# Tuning a nanobody against an archaeal DIX domain-containing protein

The target is a DIX domain-containing protein from Archaea: MIEEINFKLEQLGEYVSTLREYQPCDIEDIKNNRTLRGAVERYMEISLACMIDICEMIISSEKLRRPDTYREVILILGKHDILPQEFAKKLAPAAGLRNVLVHMYADIDLEKLYSHLQNDIDDLELFAEYVAKYLVSKYE

The starting nanobody, numbered sequentially rather than by an antibody scheme: EVQLVESGGGLVQAGGSLGLSCSASGLTDPPYRMGWYRQAPGKQREFVARILLVGYIKYADTVKGRFTISRDNAKNTVYLQMNSLKPEDTAVYYCSSSEAFSPPYWGQGTLVTVSS

In silico complex, binder last:
Amino acid sequence: MIEEINFKLEQLGEYVSTLREYQPCDIEDIKNNRTLRGAVERYMEISLACMIDICEMIISSEKLRRPDTYREVILILGKHDILPQEFAKKLAPAAGLRNVLVHMYADIDLEKLYSHLQNDIDDLELFAEYVAKYLVSKYE
Amino acid sequence: EVQLVESGGGLVQAGGSLGLSCSASGLTDPPYRMGWYRQAPGKQREFVARILLVGYIKYADTVKGRFTISRDNAKNTVYLQMNSLKPEDTAVYYCSSSEAFSPPYWGQGTLVTVSS
């Protein structure tokens, strides 16, 4: 279980690193370069999915109450101090973005996609750091 | 409705210092993310600094060591202390505020002019 969670954390770190390589672009690059746009969309989608998977793996491993929504998946980690509570509350809406990217990615607002690339990928890194810290403290 | 109001812009000599502030109104809770961007004439708006509610801070490479961002959550205010100013720092500085994975709100901007 911890080995599987650590593998997912490594994957998330690689996805975030790839997204950071795209950050130097500007909004016109996103609008005019469909290969770059597709890459940003895809890596954002799989990063969010990876984050949710990690949350679900922790919930199962810790035998916590299984939530009904992806939003609650993130919130329950805050309830149990796996993530800081305010961070979990602020991060929980990311579950909505994952659903949009998975089901209706052709309709995503390019201005919003660019904003996510520039502003939100640090949140994914912080999530990974908090989870890694929790795992170390639990299995010392 | 969230409103951001910048202040502190002005004219300053190269090597000088200037402090910007930005107050957010229309919020019930402290914003998750506050930050500063700037736009020089004919250039794209570029990232300067951001600070998260949990204390994480990021700077653009061009301002590291010279600029310091801080926030006062009780006042929903973000500050940018700019030291060792250069002519290339001349721009309109915009305050931003956003929740995680949400579009930012923007202020109207405050002009900073650094003369040589």
């Amino acid at each position: 279980m911890i080995e599987e969670i650590n593998f997912k954390l490594e994957q998330l770190g690689e996805y975030v690193s790839t997204l950071r390589e795209y950050q130097p672009c500007d909004i016109e690059d996103i609008k005019n370069n469909r290969t770059l746009r597709g890459a940003v969309e895809r890596y954002m989608e799989i990063s969010l999915a990876c984050m949710i998977d990690i949350c679900e793996m922790i919930i199962s491993s810790e035998k916590l109450r299984r939530p009904d929504t992806y939003r609650e998946v993130i919130l329950i980690l805050g309830k149990h101090d796996i993530l800081p509570q305010e961070f979990a509350k602020k991060l929980a809406p990311a579950a909505g973005l994952r659903n949009v990217l998975v089901h209706m990615y052709a309709d995503i607002d390019l201005e919003k996609l660019y904003s996510h690339l520039q502003n939100d990928i640090d949140d994914l890194e912080l999530f990974a750091e908090y989870v890694a810290k929790y795992l170390v403290s639990k299995y010392e | 409705e969230v409103q951001l109001v910048e202040s502190g812009g002005g004219l300053v000599q190269a090597g000088g210092s200037l402090g910007l502030s930005c107050s957010a109104s229309g919020l019930t809770d402290p914003p998750y993310r506050m930050g500063w961007y700037r736009q020089a004439p004919g250039k794209q708006r570029e990232f300067v600094a951001r600070i998260l509610l949990v204390g994480y801070i990021k700077y653009a490479d061009t301002v590291k060591g010279r600029f310091t961002i801080s926030r006062d959550n009780a006042k929903n205010t973000v500050y940018l202390q700019m030291n060792s100013l250069k002519p290339e720092d001349t721009a309109v500085y915009y305050c931003s505020s956003s929740e995680a994975f949400s579009p930012p709100y923007w202020g109207q901007g405050t002009l900073v002019t650094v003369s040589s």

Every structure and every effect on binding described here comes from computational prediction, not from measurement.

## Step 1: L53I/F101L

The nanobody's L53, in CDR2, only grazes target E86 and K90. Its F101, in CDR3, nestles among target L48, L91, A94, L97, H116, D120, D123 and L124, with a backbone hydrogen bond to D120. Changing them to isoleucine and leucine, respectively, is expected to reduce affinity sharply.

The variant cannot be placed reliably on the target. Losing the well-buried ring is the likelier cause, though the two mutations are not separated. The starting design remains the current lead.

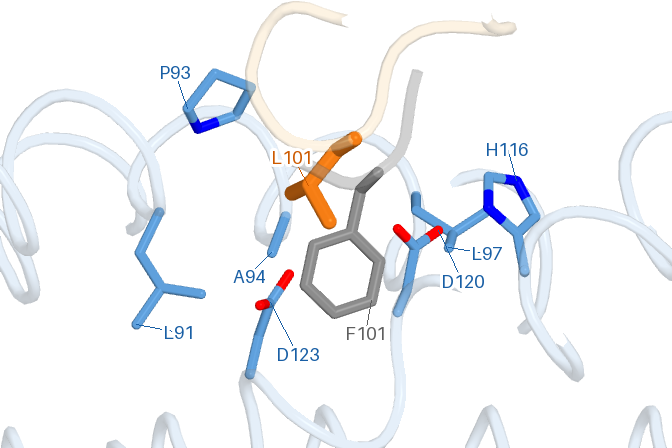
F101L superimposed on the starting pose near target L91, A94, L97 and H116, with the old side chain gray, the new one orange and target residues blue. In every panel, a dashed line is a polar contact in that particular model; the description keeps to bonds found in a majority of the models.

## Step 2: A100L/S102N

These mutations flank the nanobody's F101. A100 lightly touches target K90, L91, D120 and D123, while S102 brushes S115, H116 and D120. Predicted binding is reduced, and the pair is dropped.

No dependable binding mode emerges. Leucine may be too bulky for position 100, but the asparagine could also contribute.

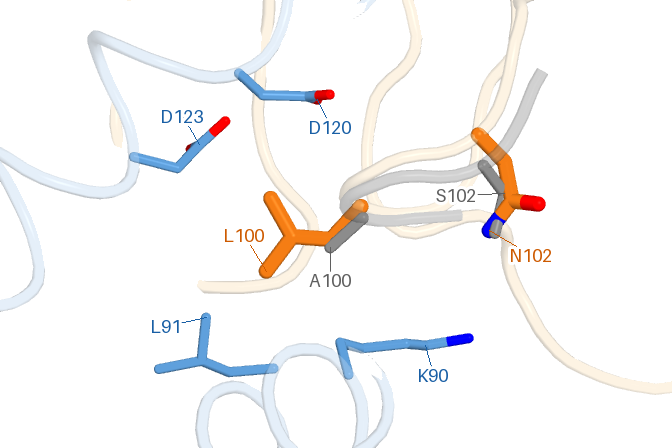
A100L/S102N beside target K90, L91, D120 and D123.

## Step 3: Y32F/A100S

In CDR1, Y32 rests against target F87, K90 and D123 and hydrogen-bonds to D123, which the nanobody's A100 only just reaches. This step removes a hydroxyl at position 32 and adds one at position 100. Predicted affinity is much higher, and the variant becomes the current lead.

F32 keeps the ring's packing, and S100 now supplies the hydrogen bond to D123. Serine may serve that carboxylate better while anchoring CDR3, although neither mutation can be credited alone. The gain comes even though the nanobody's R50 loses hydrogen bonds to target Q118 and N119, and its Y56 loses contact with D122.

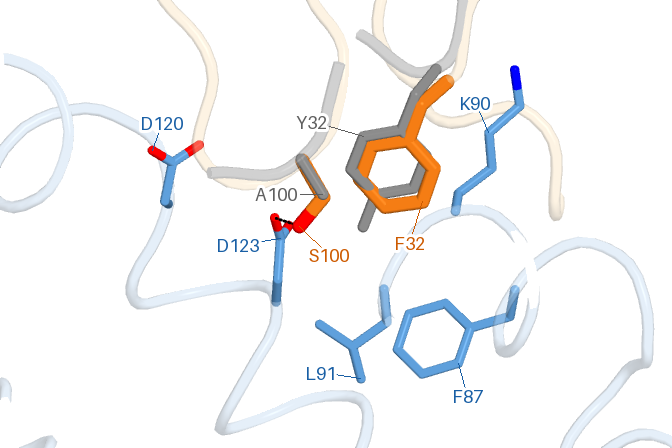
Y32F/A100S with target F87, K90, L91, D120 and D123.

## Step 4: S100T/F101L

The nanobody's S100, bonded to target D123, gains a methyl group, while F101 gives up its ring in the pocket around target L48, A94 and L97. The combination is predicted to be very damaging and is discarded.

The modelled complex is too uncertain to read contacts from. F101L has now appeared in two large losses, suggesting that leucine fills the pocket poorly, though threonine may also crowd its site.

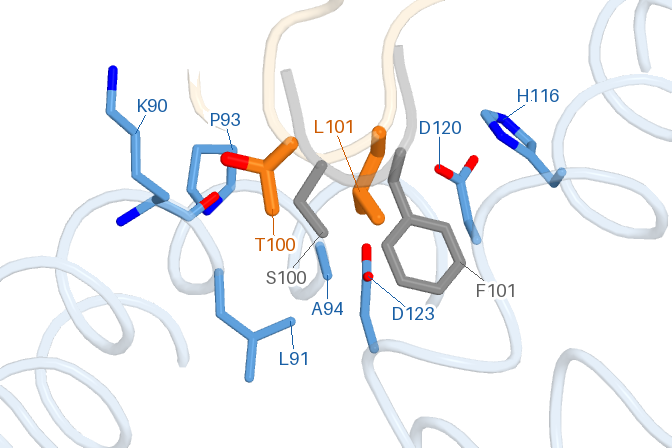
S100T/F101L overlaid on the current lead's pose, among target L91, A94, H116, D120 and D123.

## Step 5: S102D

This mutation puts a negative charge in CDR3, where serine makes glancing contact with target S115, H116 and D120. Predicted binding is unchanged, so the current lead keeps serine.

The aspartate only skims H116 and D120, and the nanobody's S100 picks up packing against target L91. Position 102 probably lies too far toward the edge for its charge to matter.

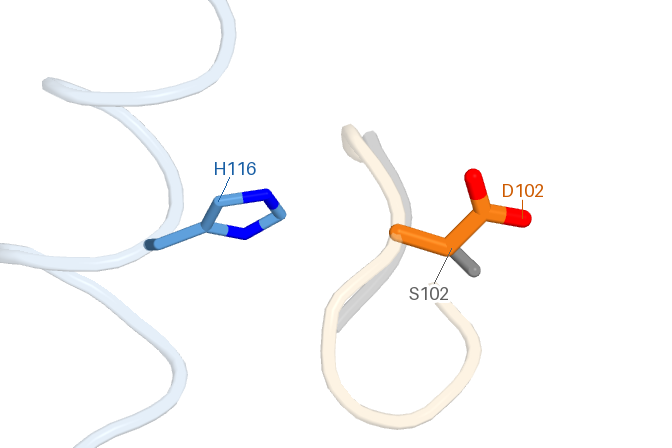
S102D next to target H116.

## Step 6: F101Y

Tyrosine adds a single hydroxyl to the nanobody ring that sits among target L48, L91, A94, L97 and L124. Predicted affinity is far lower, and phenylalanine stays.

There is no trustworthy pose, but this time the loss belongs to position 101 alone. The largely nonpolar pocket probably offers the hydroxyl neither room nor a good hydrogen-bonding partner.

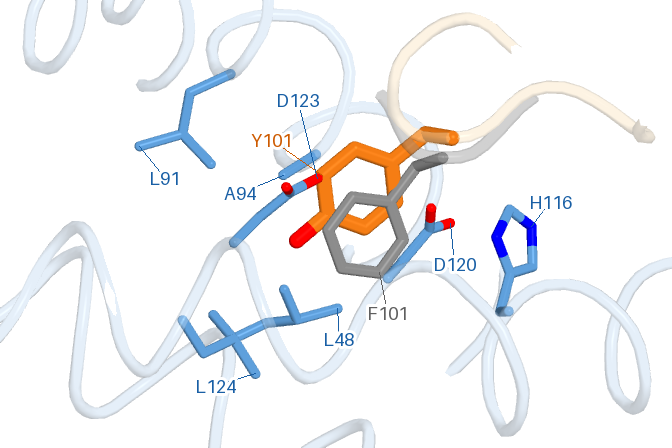
F101Y surrounded by target L48, L91, A94, H116 and L124.

## Step 7: S100W

The largest side chain replaces the small CDR3 serine that bonds to target D123. This is expected to reduce affinity severely, and the current lead stands.

The nanobody no longer settles into a convincing position. Tryptophan removes the serine hydroxyl and probably cannot fit without pushing the neighboring F101 out of place.

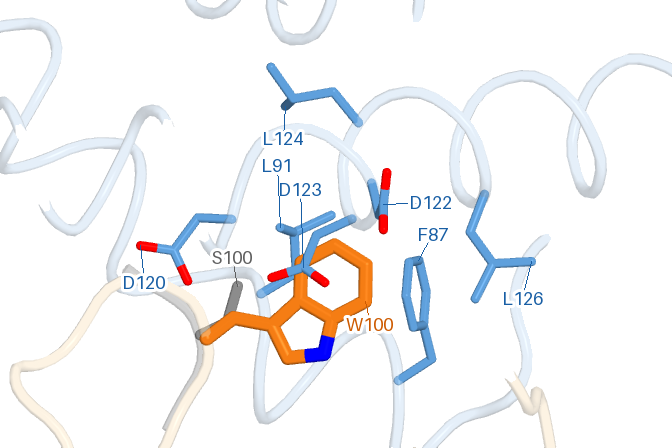
S100W mapped onto the current lead's pose, with target F87, L91, D120, D123 and L126.

## Step 8: S100D

Aspartate is much closer in size to the nanobody's S100, the hydrogen-bond partner of target D123. Predicted binding is greatly reduced, so serine is retained.

With no reliable structure, the explanation rests on chemistry. A charged aspartate cannot donate the hydrogen bond, and it would likely be repelled by target D120 and D123.

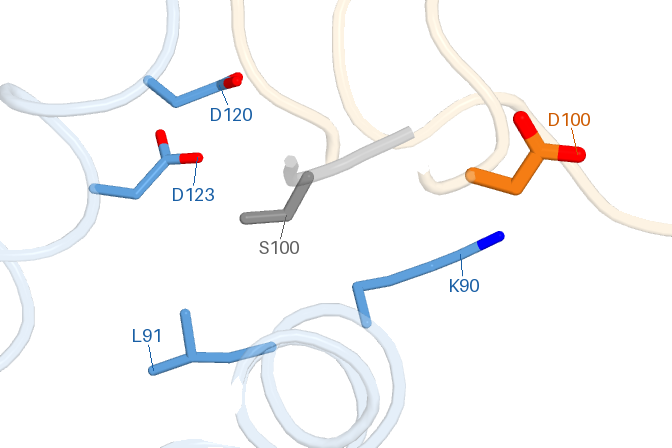
S100D superimposed on the current lead's pose, near target K90, L91, D120 and D123.

## Step 9: R33K

R33, in CDR1, forms salt bridges with target D120 and D123 and hydrogen-bonds to the backbone of N119. Swapping it for lysine is predicted to be advantageous, and the mutation joins Y32F/A100S in the current lead.

K33 makes the same interactions. Nearby, the nanobody's R50 regains its hydrogen bonds to target Q118 and N119 and leans against N119, while F101 loses contact with target L91. The slimmer lysine may satisfy the acidic patch while leaving R50 more room.

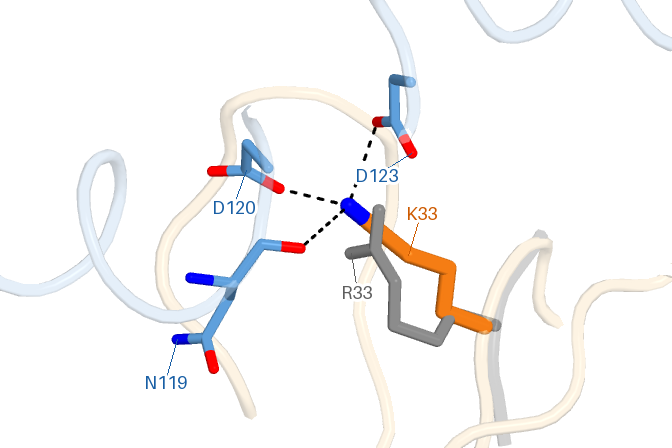
R33K facing target N119, D120 and D123.

## Step 10: P103E

In CDR3, P103 makes only faint contact with target K112, and glutamate brings an opposite charge near that lysine. The mutation is predicted to be tolerated, with no gain, and is not carried forward.

E103 stays at the fringe of K112 and forms no salt bridge. Both flexible side chains may be just as well served by water.

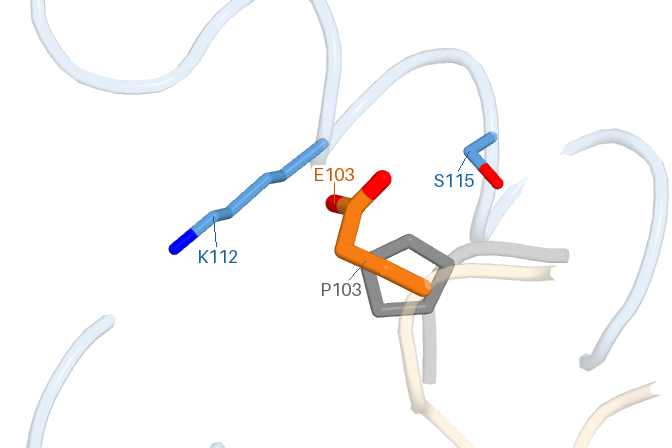
P103E near target K112 and S115.

## Step 11: K58T/P103E

The same glutamate near target K112 now accompanies a CDR2 mutation. The nanobody's K58 forms a salt bridge with target D122 but also lies near the positively charged R20. Predicted affinity is about the same, leaving the current lead in place.

T58 hydrogen-bonds to D122, and E103 remains peripheral. The nanobody's K33 gains packing against target D123, while R50 loses its hydrogen bond to N119. Relief from repulsion by R20 may offset the lost salt bridge.

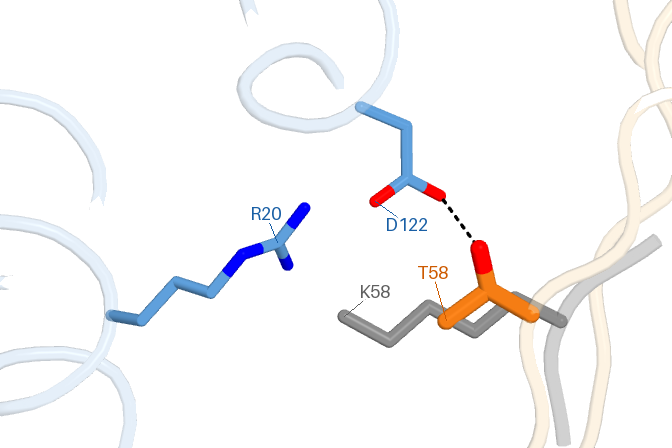
K58T with target R20 and D122.

## Step 12: F101D/P104R

Two charges enter CDR3. One replaces F101 in the pocket lined by target L48, A94, L97 and L124, and the other replaces P104, which grazes S115 and N119. Predicted affinity falls steeply, and neither is kept.

No clear docking arrangement is found. Burying a carboxylate among nonpolar side chains is costly and could explain the loss, though removing the proline may also loosen the loop.

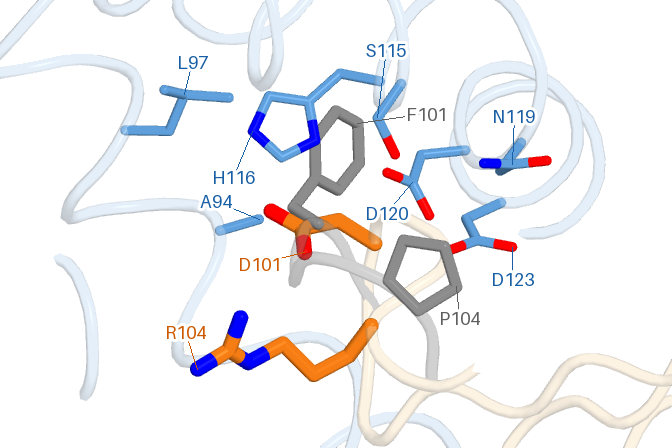
F101D/P104R overlaid on the current lead's pose, with target A94, L97, S115, N119 and D120.

## Step 13: S102G

Glycine removes the side chain from the nanobody's S102, which sits loosely beside target H116 and D120. Predicted binding holds steady, and the current lead is unchanged.

G102 keeps the same marginal contacts. Together with S102D, this suggests that the serine side chain contributes little.

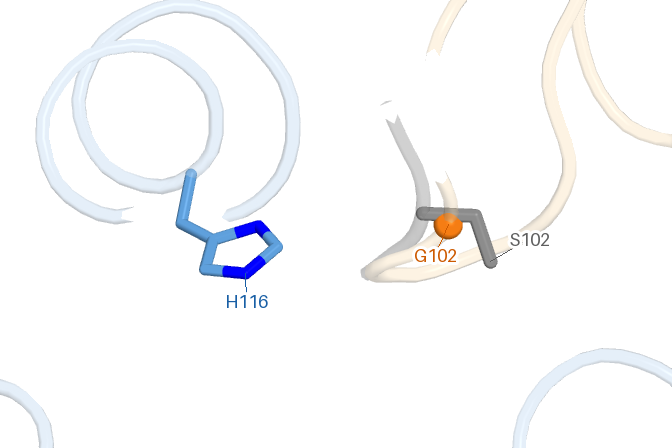
S102G beside target H116.

## Step 14: R50I

R50, in CDR2, forms a salt bridge with target D122, lies against N119, and hydrogen-bonds to both N119 and the backbone of Q118. Isoleucine here is expected to reduce affinity, so arginine stays.

I50 makes no consistent contact with the target. A short, nonpolar side chain apparently has neither the reach nor the chemistry for this polar patch.

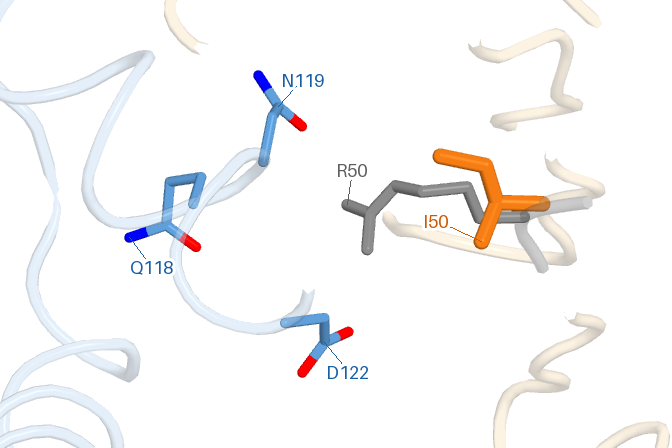
R50I opposite target Q118, N119 and D122.

## Step 15: P30F/F101I

P30, in CDR1, hydrogen-bonds through its backbone to target K90. It becomes phenylalanine, while the nanobody's pocket-filling F101 becomes isoleucine. The pair is predicted to be highly damaging and is set aside.

The variant's placement is too doubtful to interpret. Isoleucine is hydrophobic, but its branched shape probably cannot stand in for a flat ring. An added cost from P30F cannot be excluded.

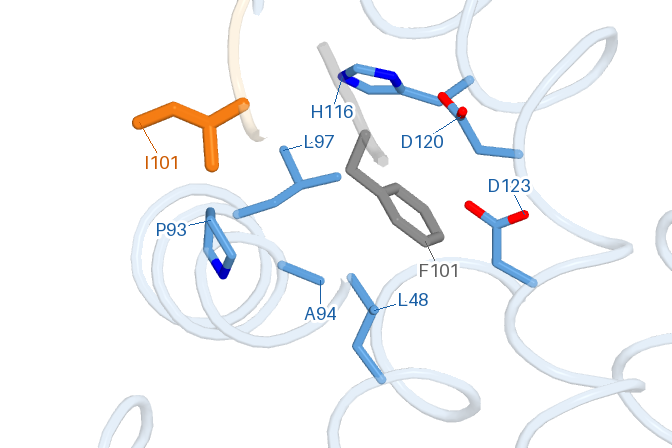
F101I mapped onto the current lead's pose, among target L48, A94, L97, H116 and D120.

## Step 16: Y56V

In CDR2, Y56 lies against target D122 and L126. With the smaller valine, predicted binding is essentially unchanged, and the mutation is not adopted.

V56 keeps the contact with L126 but not D122, and the nanobody's R50 loses its interactions with target Q118 and N119. The contacts do not explain why these losses cost so little.

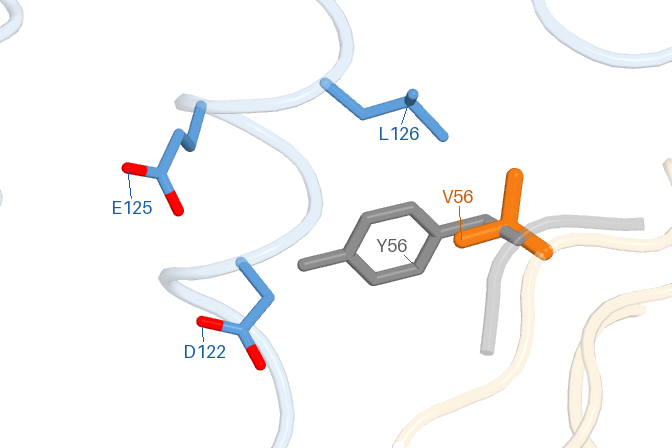
Y56V alongside target D122, E125 and L126.

## The final design and what the target wants

The best design carries Y32F/R33K/A100S: EVQLVESGGGLVQAGGSLGLSCSASGLTDPPFKMGWYRQAPGKQREFVARILLVGYIKYADTVKGRFTISRDNAKNTVYLQMNSLKPEDTAVYYCSSSESFSPPYWGQGTLVTVSS

Its predicted binding is much improved over the starting nanobody, and its interface is modelled with moderate confidence.

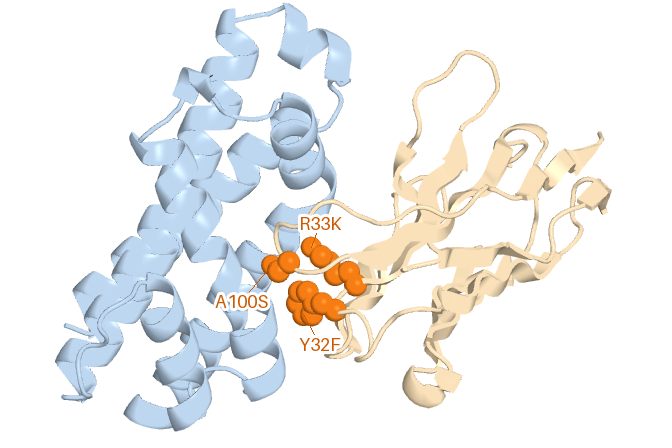
The final complex, with the target pale blue, the nanobody pale orange and the Y32F/R33K/A100S side chains as orange spheres.

Above all, the predictions favor phenylalanine at nanobody position 101, in the pocket formed by target L48, A94, L97, H116 and L124. Tyrosine alone is enough to lower predicted affinity sharply, and every pair containing leucine, isoleucine or aspartate here also does very poorly.

Next door, they favor a small hydrogen-bond donor for target D123: serine at position 100, in combination with phenylalanine at 32 against target F87 and K90. Bulk or negative charge at position 100 is best avoided.

The target's acidic D120, D122 and D123 call for positive partners. Lysine is favored over arginine at nanobody position 33, and arginine over isoleucine at 50. R50's salt bridge to D122 may matter more than its hydrogen bonds, which come and go without a consistent effect.

Nanobody positions 56, 58, 102 and 103 accept the replacements tried, but none of those brings a predicted gain.